# An antibody Fv against a Lokiarchaeota gelsolin-like domain

The binder covers a surface formed mainly by two helices and their neighbouring loops, where hydrophobic side chains lie among many acidic ones. This surface belongs to a gelsolin-like domain-containing protein from Candidatus Lokiarchaeota archaeon. Nothing here is measured: the structures and the effects on binding are a prediction model's estimates, presumed to be reasonable.

Target sequence: MTELEKRFLIFKFDEEGEKFLINSYNEDEEIFKSNKVLIIVNHFDKLIWIWQGKNSNIRMKVIATQEAPKIRDMYGIDYKISAIDEGIETERFQLFFDLI

Starting Fv: VH: EVQLVESGGGLVQPGGSLRLSCAASGFDSELIKMHWVRQAPGKGLEWVASIHEQRGRTSYADSVKGRFTISADTSKNTAYLQMNSLRAEDTAVYYCARVDIYTSDDPDTEHWKTYWGQGTLVTVSS VL: DIQMTQSPSSLSASVGDRVTITCRASQSIGNYLAWYQQKPGKAPKLLIYSSSNLQSGVPSRFSGSRSGTDFTLTISSLQPEDFATYYCQQYDKGWTFGQGTKVEIK

In silico complex, binder last:
């Protein structure tokens, strides 16, 4: 288990609203796909990111927005929820995921 | 005090090997990414290698691929550069460098903190 | 791979002069560009990140700007302590440094 896997939990959603924990995000497989929405639990900053792909649909965004507080409540009320749109990710986000 | 300290430089013959260390002290934040940058005497800065501890990824300049290996030991707060098959053109001061990015109360407002060691000299000569 | 072409390679200027140093990226790198100052025998010091953001503790006479793939470091009124070599550095895909610009004070 990498330090990233200990510090981040990543959930992706299908169009039916089923969520999946991503276990192998340190491989070459791209997880930041434009048609997806992700919930990323950042234990470093006590922050929950809702990453919204550029081509994701409103249904997926609504589902993720409804699920994020439930996920936050699993880890602590001091976690903050923040939305991130594809293409305007912060440099800290990009550093964590080796995008810069 | 927060600092990076390189060690392990010295004189080595062509074809030889040397291992550099970059010891970190005083950091509150976990290491995310660390870099080796070298500077030949009288020349500019050249990136050598990077390690992303959180992703387990390494990357290398073409000039060192296959000869150098970057690694990290988080239990010792230390990064390493193993240099094999050394050449005269590898003669340089080697710096380790780290960029931390943190947020204020507004998660959209980010600040850099940068850290560089003082460097360690590697001389590859007969 | 991304090349950074920095110019000029050196310049001489007087205290109080406006100094401009440029870098051109070989492809789009967005705003992922930093400027460093290096004095002899010292490690580089960050001046500017994200093409135009001034690092804490850096005097306001330093500024950075971008036009497409062209990036500029400006020193509005050169001071004696600004004698140094300056490097641009892209960090969009890996790290690439420009060749450096040595600023000499007359």
């Amino acid at each position: 288990m990498t330090e990233l896997e200990k510090r981040f939990l990543i959930f992706k959603f299908d169009e039916e609203g089923e969520k999946f924990l991503i276990n192998s995000y340190n491989e070459d497989e791209e997880i930041f796909k434009s048609n997806k929405v992700l919930i990323i639990v950042n234990h470093f900053d006590k922050l929950i990111w809702i990453w919204q792909g550029k081509n994701s649909n409103i249904r997926m965004k609504v589902i993720a927005t409804q699920e994020a507080p439930k996920i936050r409540d699993m880890y602590g009320i001091d976690y903050k929820i923040s939305a991130i749109d594809e293409g305007i990710e912060t440099e800290r986000f990009q550093l964590f995921f080796d995008l810069i | 005090e927060v600092q990076l300290v390189e060690s392990g430089g010295g004189l080595v013959q062509p074809g030889g090997s040397l291992r550099l260390s970059c010891a970190a002290s005083g950091f509150d934040s976990e290491l995310i990414k660390m870099h080796w940058v070298r500077q030949a005497p009288g020349k500019g800065l050249e990136w050598v290698a990077s390690i992303h501890e959180q992703r387990g990824r390494t990357s290398y300049a073409d000039s060192v691929k296959g000869r150098f290996t970057i690694s990290a030991d988080t239990s010792k707060n230390t990064a390493y550069l193993q240099m094999n098959s050394l050449r005269a053109e590898d003669t340089a001061v080697y710096y380790c460098a780290r960029v931390d990015i943190y947020t204020s109360d507004d998660p959209d407002t980010e600040h850099w903190k940068t850290y560089w060691g003082q460097g360690t000299l590697v001389t590859v000569s007969s | 791979d991304i090349q950074m072409t920095q110019s000029p390679s050196s310049l001489s200027a007087s205290v109080g002069d406006r100094v401009t140093i440029t870098c051109r990226a070989s492809q789009s790198i967005g705003n992922y560009l930093a400027w460093y100052q290096q004095k002899p025998g010292k490690a580089p010091k960050l001046l500017i990140y994200s093409s135009s953001n001034l690092q804490s503790g850096v005097p306001s006479r330093f500024s950075g700007s971008r036009s497409g793939t062209d990036f500029t470091l400006t020193i509005s009124s050169l001071q004696p302590e600004d004698f140094a070599t300056y490097y641009c550095q892209q960090y969009d895909k890996g790290w690439t440094f420009g060749q450096g610009t040595k600023v000499e004070i007359k």

Numbering is sequential along each chain, not by an antibody scheme. At the start, target Glu91 takes hydrogen bonds from heavy-chain Trp112 and light-chain Ser50 and Tyr91. Target Asp98 forms salt bridges with heavy-chain Lys33 and Arg57, and heavy-chain Ile32 rests against target Leu95 and Phe96. Each variant is built on, and compared with, the best design so far, called the template.

## Around target Glu91 and Arg92

Heavy-chain I32W + light-chain Y91R is predicted to be harmful. The variant cannot be placed reliably on the target, so its contacts are unknown. Tryptophan may be too bulky beside target Leu95 and Phe96, or arginine may poorly replace the ring lying against target Glu91 and Ile100.

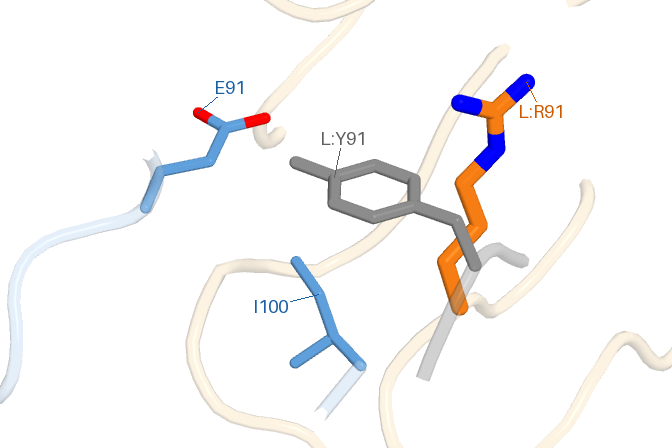
Light-chain Y91R beside target Glu91 and Ile100, with the old side chain gray, the new one orange and target residues blue. Only one of the repeated predictions is pictured each time, with dashes for its possible hydrogen bonds; the text goes by what most predictions agree on, which may be fewer bonds.

Heavy-chain I101A + light-chain Y32D gives a predicted loss. No dependable pose emerges. Alanine removes most of a side chain that meets target Glu91, Arg92 and Leu95, while aspartate would put a negative charge near that same glutamate. Either could be responsible.

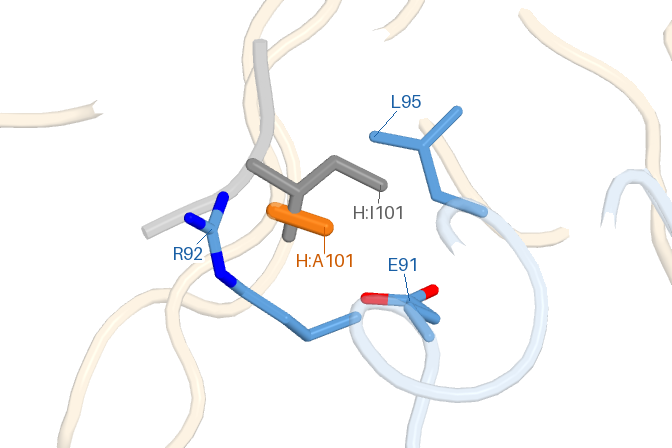
Heavy-chain I101A with target Glu91, Arg92 and Leu95.

With heavy-chain E53L + T103P + T109D, predicted binding is improved. Pro103 sits against target Arg92, which threonine only grazed, and may also stiffen CDR-H3. Leu53 brushes target Glu3 and removes a negative charge near it, while position 109 makes no lasting contact before or after. Heavy-chain Glu110 loses its packing against target Glu91. The swaps cannot be credited separately, and all three enter the template.

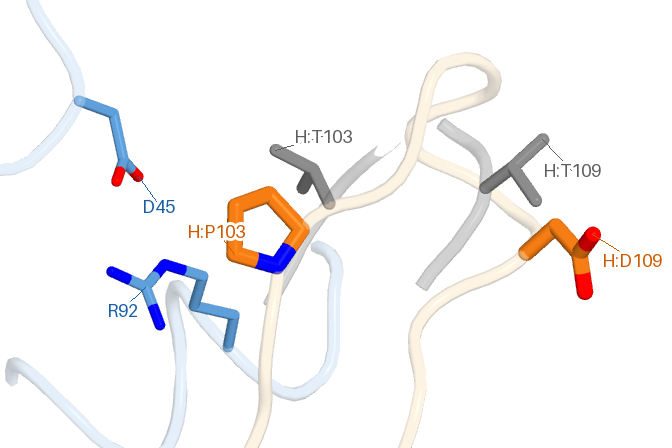
Heavy-chain T103P + T109D with target Asp45 and Arg92.

Heavy-chain P107R + light-chain Y91N is inferior by the score. Asn91 loses tyrosine's hydrogen bond and packing with target Glu91 and scarcely reaches target Ile100. Arg107 gives up only a faint contact with target Thr90, so the missing tyrosine seems the likelier cause.

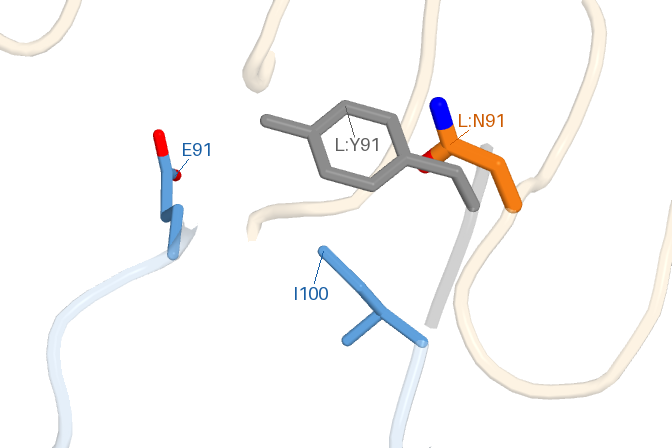
Light-chain Y91N with target Glu91 and Ile100.

## The target backbone near Phe97 and the interface edges

Heavy-chain H52Y + R55F + T58N is predicted to be strongly deleterious. In the template, His52 hydrogen-bonds to the backbone of target Leu95, Phe96 and Asp98, and Arg55 to that of target Glu29 and Phe97. Thr58 has no stable partner. The variant has no trustworthy pose, plausibly because the new rings cannot reproduce this network.

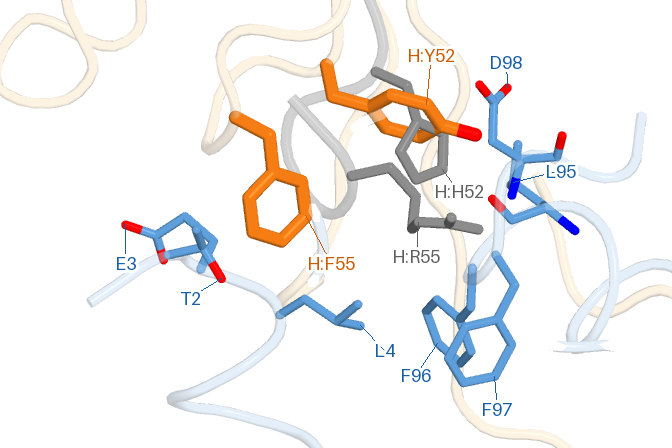
Heavy-chain H52Y + R55F laid onto the template's pose, near target Leu95, Phe96, Phe97 and Asp98.

Heavy-chain E30Q + Y102Q leaves predicted binding essentially unchanged. Gln30 stays against target Phe44 but loses both a salt bridge to target Arg7 and a like-charge approach to target Glu3, effects that may cancel. Position 102 only skims target Arg92 with either side chain. The template is kept.

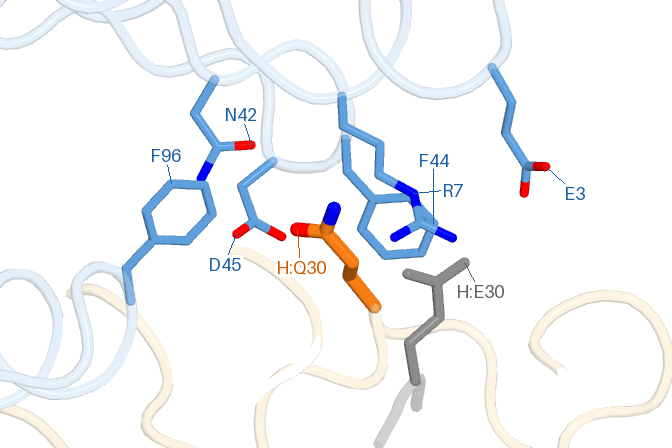
Heavy-chain E30Q with target Glu3, Arg7 and Phe44.

Heavy-chain P103I + light-chain Y32L is predicted to be neutral. Ile103 keeps the contact with target Arg92 and adds Asp45. Light-chain Leu32 still meets target Glu91 and Ile100 but loses tyrosine's hydrogen bond and packing with Gln94. Neither swap is carried forward.

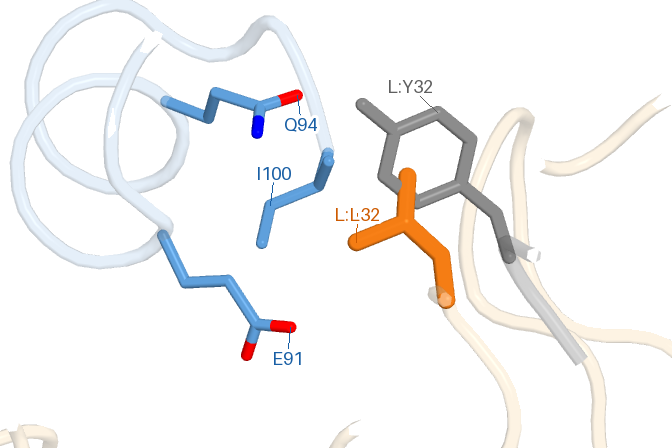
Light-chain Y32L with target Glu91, Gln94 and Ile100.

Predicted binding with heavy-chain R55Y + E110G + light-chain S50T is reduced. Tyr55 keeps the backbone hydrogen bond to target Phe97 and reaches Leu4 and Tyr25, but drops the bond to Glu29. Light-chain Thr50 still bonds to target Glu91. Heavy-chain Gly110 loses glutamate's whole hold on target Thr90, Glu91 and Arg92, and heavy-chain Ile101 loosens too, which suggests that much of the cost lies in CDR-H3.

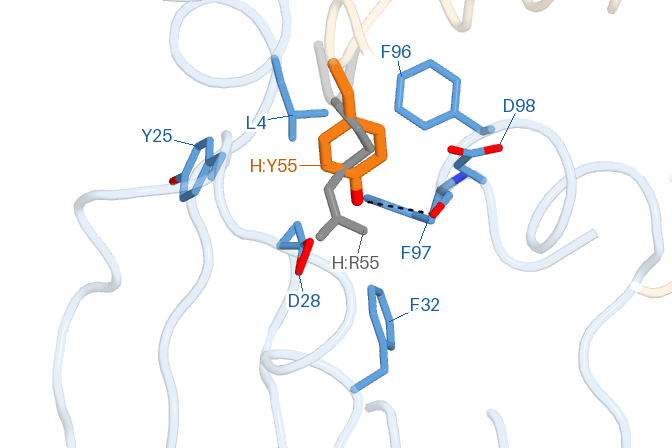
Heavy-chain R55Y with target Leu4, Tyr25, Phe97 and Asp98.

## The acidic sites at target Asp98 and Glu91

Heavy-chain R57G + Y102L + light-chain S50D brings a large predicted loss. The binder's placement becomes uncertain, leaving only the old contacts as a guide. Glycine cannot keep the salt bridge to target Asp98, and aspartate replaces a hydrogen-bond donor to target Glu91 with a like charge. Heavy-chain Tyr102 has little contact to lose.

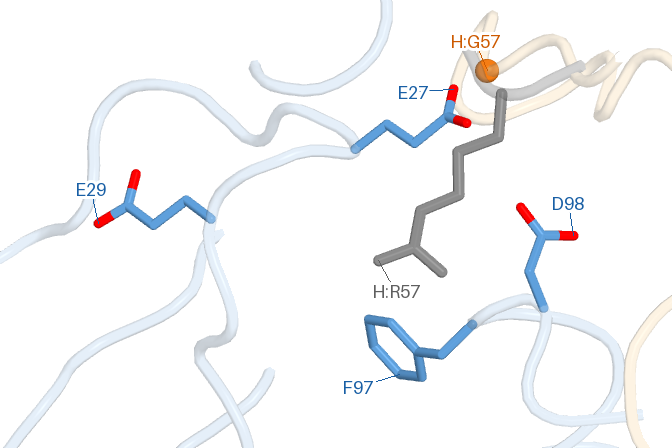
Heavy-chain R57G with target Glu27, Glu29 and Asp98.

Heavy-chain H52A + R57N + P107T is predicted to be deleterious. Ala52 still touches target Asp98 but lacks histidine's bonds to the target backbone. Asn57 reaches target Glu27 and offers Asp98 a hydrogen bond in place of the salt bridge. Heavy-chain Arg55 also lets go of target Phe97 and Asp98, while heavy-chain position 107 stays peripheral. A weakened CDR-H2 network is the probable explanation.

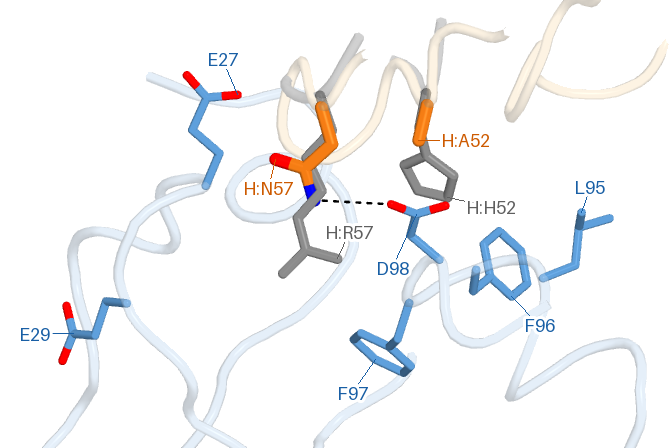
Heavy-chain H52A + R57N with target Glu27, Leu95, Phe96 and Asp98.

Heavy-chain I32Y + R57E + P107H is far inferior by the score. Glu57 sets a negative charge beside target Glu27 and Asp98, probably turning attraction into repulsion. Heavy-chain Tyr32 loses isoleucine's contacts with target Leu95 and Phe96, and the new His107 finds no lasting partner.

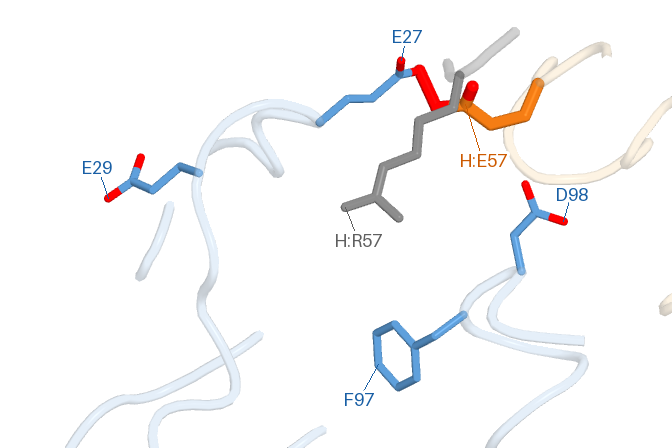
Heavy-chain R57E with target Glu27, Glu29 and Asp98.

Heavy-chain E30T + light-chain Y32L is predicted to be harmless. Thr30 lies against target Glu3, giving up Arg7 and Phe44, and light-chain Leu32 retains only target Glu91. The salt bridge to target Arg7 and the hydrogen bond to target Gln94 again appear dispensable. The template stays as it is.

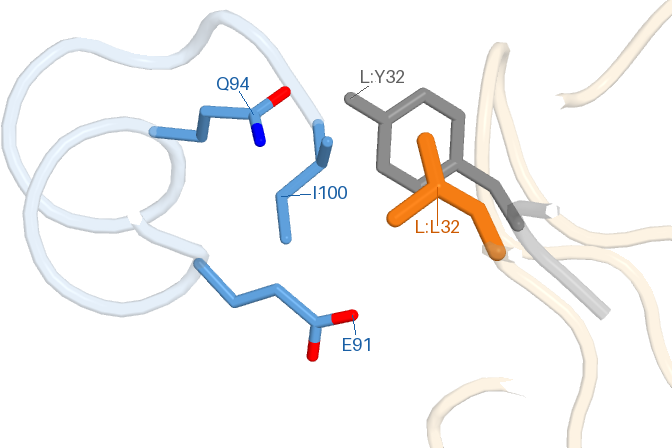
Light-chain Y32L beside target Glu91, Gln94 and Ile100.

With heavy-chain R57V + light-chain S50T + Y91F, predicted binding is sharply reduced. No convincing complex is available to inspect. Valine cannot form a salt bridge with target Asp98, and phenylalanine lacks the hydroxyl that bonds to target Glu91. Threonine preserved serine's bond in an earlier variant, so it is less suspect.

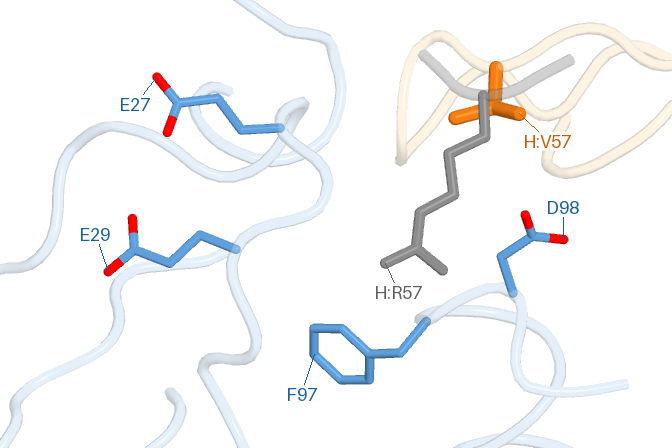
Heavy-chain R57V with target Glu27, Phe97 and Asp98.

## Target Phe44 and the helices on either side

Heavy-chain I101W + W112L + light-chain Y32F is predicted to be very harmful. Trp101 keeps target Arg92 but leaves Glu91 and Leu95 for Phe44, Asp45 and Phe96. Heavy-chain Leu112 loses the hydrogen bond to target Glu91, and light-chain Phe32 the one to target Gln94. Heavy-chain Pro103 and Glu110 also shed contacts, as though the altered bulk displaces CDR-H3.

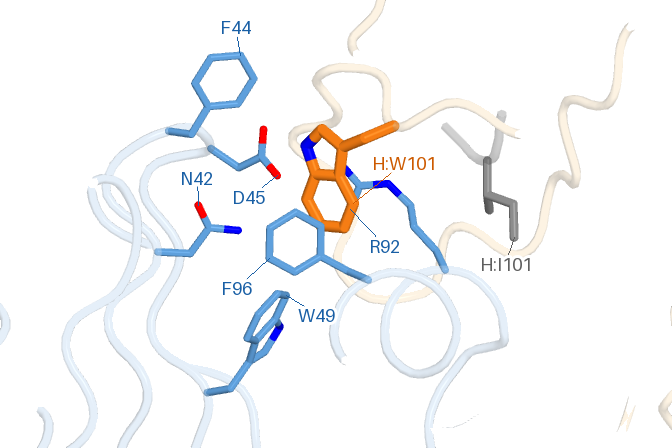
Heavy-chain I101W, with the old binder laid onto the new pose, near target Phe44, Asp45, Arg92 and Phe96.

Heavy-chain E30R + R57G + light-chain Y49R produces a predicted loss. Arg30 trades the salt bridge with target Arg7 for one with Asp45, but approaches the positive target Arg92. Light-chain Arg49, in the framework, turns a glancing contact with target Glu91 into a salt bridge. These new pairs apparently do not offset the costs, which include heavy-chain Gly57 losing target Asp98.

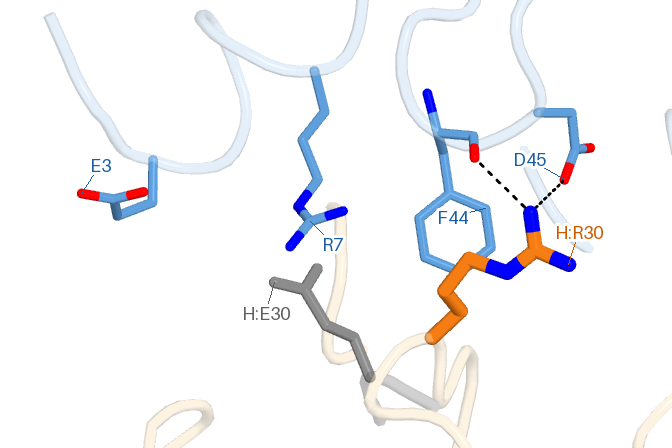
Heavy-chain E30R with target Glu3, Arg7, Phe44 and Asp45.

Heavy-chain E30L + Q54L produces a large predicted gain. Leu30 fits against target Glu3, Arg7 and Phe44, with neither the former salt bridge nor the charge conflict. Gln54 touched target Glu3 and Leu4, with a backbone hydrogen bond to the latter. Leu54 gives up that bond and nestles among target Leu4, Glu5, Phe8, Tyr25 and Phe97. Burying this largely hydrophobic patch is a likely reason, although neither swap is tested alone. Both join the template.

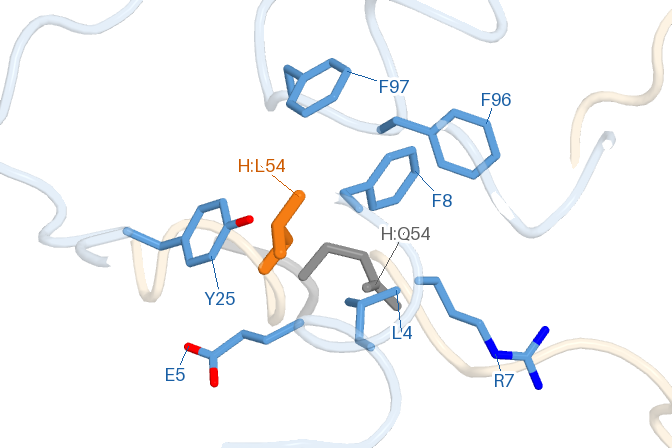
Heavy-chain Q54L with target Leu4, Glu5, Phe8, Tyr25 and Phe97.

Heavy-chain T58Y + E110Y + W112H is inferior by the score. Tyr110 leans on target Glu91 but loses glutamate's hydrogen bonds to target Thr90 and the backbone of Glu91 and Arg92. The new His112 touches target Leu95 instead of bonding to Glu91, and heavy-chain Tyr58 loses a faint contact with target Glu27. The missing hydrogen bonds probably outweigh the new packing.

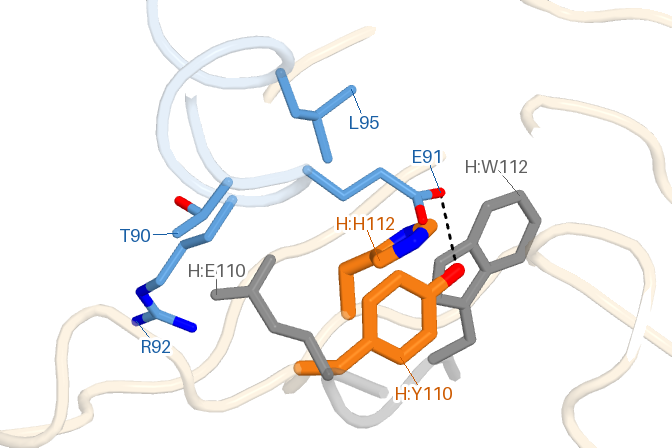
Heavy-chain E110Y + W112H with target Thr90, Glu91, Arg92 and Leu95.

## The whole interface

The best design carries heavy-chain E30L + E53L + Q54L + T103P + T109D, with the light chain unchanged. It is far superior to the start by the score, and its interface is predicted with moderate confidence.

Final Fv: VH: EVQLVESGGGLVQPGGSLRLSCAASGFDSLLIKMHWVRQAPGKGLEWVASIHLLRGRTSYADSVKGRFTISADTSKNTAYLQMNSLRAEDTAVYYCARVDIYPSDDPDDEHWKTYWGQGTLVTVSS VL: DIQMTQSPSSLSASVGDRVTITCRASQSIGNYLAWYQQKPGKAPKLLIYSSSNLQSGVPSRFSGSRSGTDFTLTISSLQPEDFATYYCQQYDKGWTFGQGTKVEIK

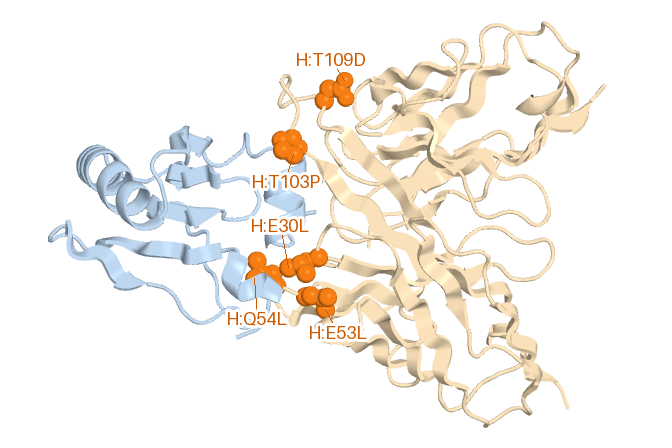
The final complex, with the target pale blue, the binder pale orange and side chains that differ from the start as orange spheres.

The predictions favor medium-sized hydrophobic side chains on the target's nonpolar patches: heavy-chain Leu54 by target Phe8, Tyr25 and Phe97, heavy-chain Leu30 by target Phe44, and heavy-chain Ile32 and Ile101 by target Leu95. Proline or isoleucine serves at heavy-chain 103, and tyrosine or leucine at light-chain 32.

They also favor keeping the polar anchors. Target Asp98 pairs with the positive heavy-chain Lys33 and Arg57, and target Glu91 takes hydrogen bonds from heavy-chain Trp112 and light-chain Ser50 and Tyr91. Heavy-chain His52, Arg55 and Glu110 bond to the target's backbone.

Because the swaps come in groups, individual blame is an inference. Still, the predictions argue against replacing heavy-chain Arg57 or light-chain Tyr91, removing the side chains that bond to the backbone, adding acids beside target Glu91 or Asp98, and putting large aromatic rings at heavy-chain 32 or 101.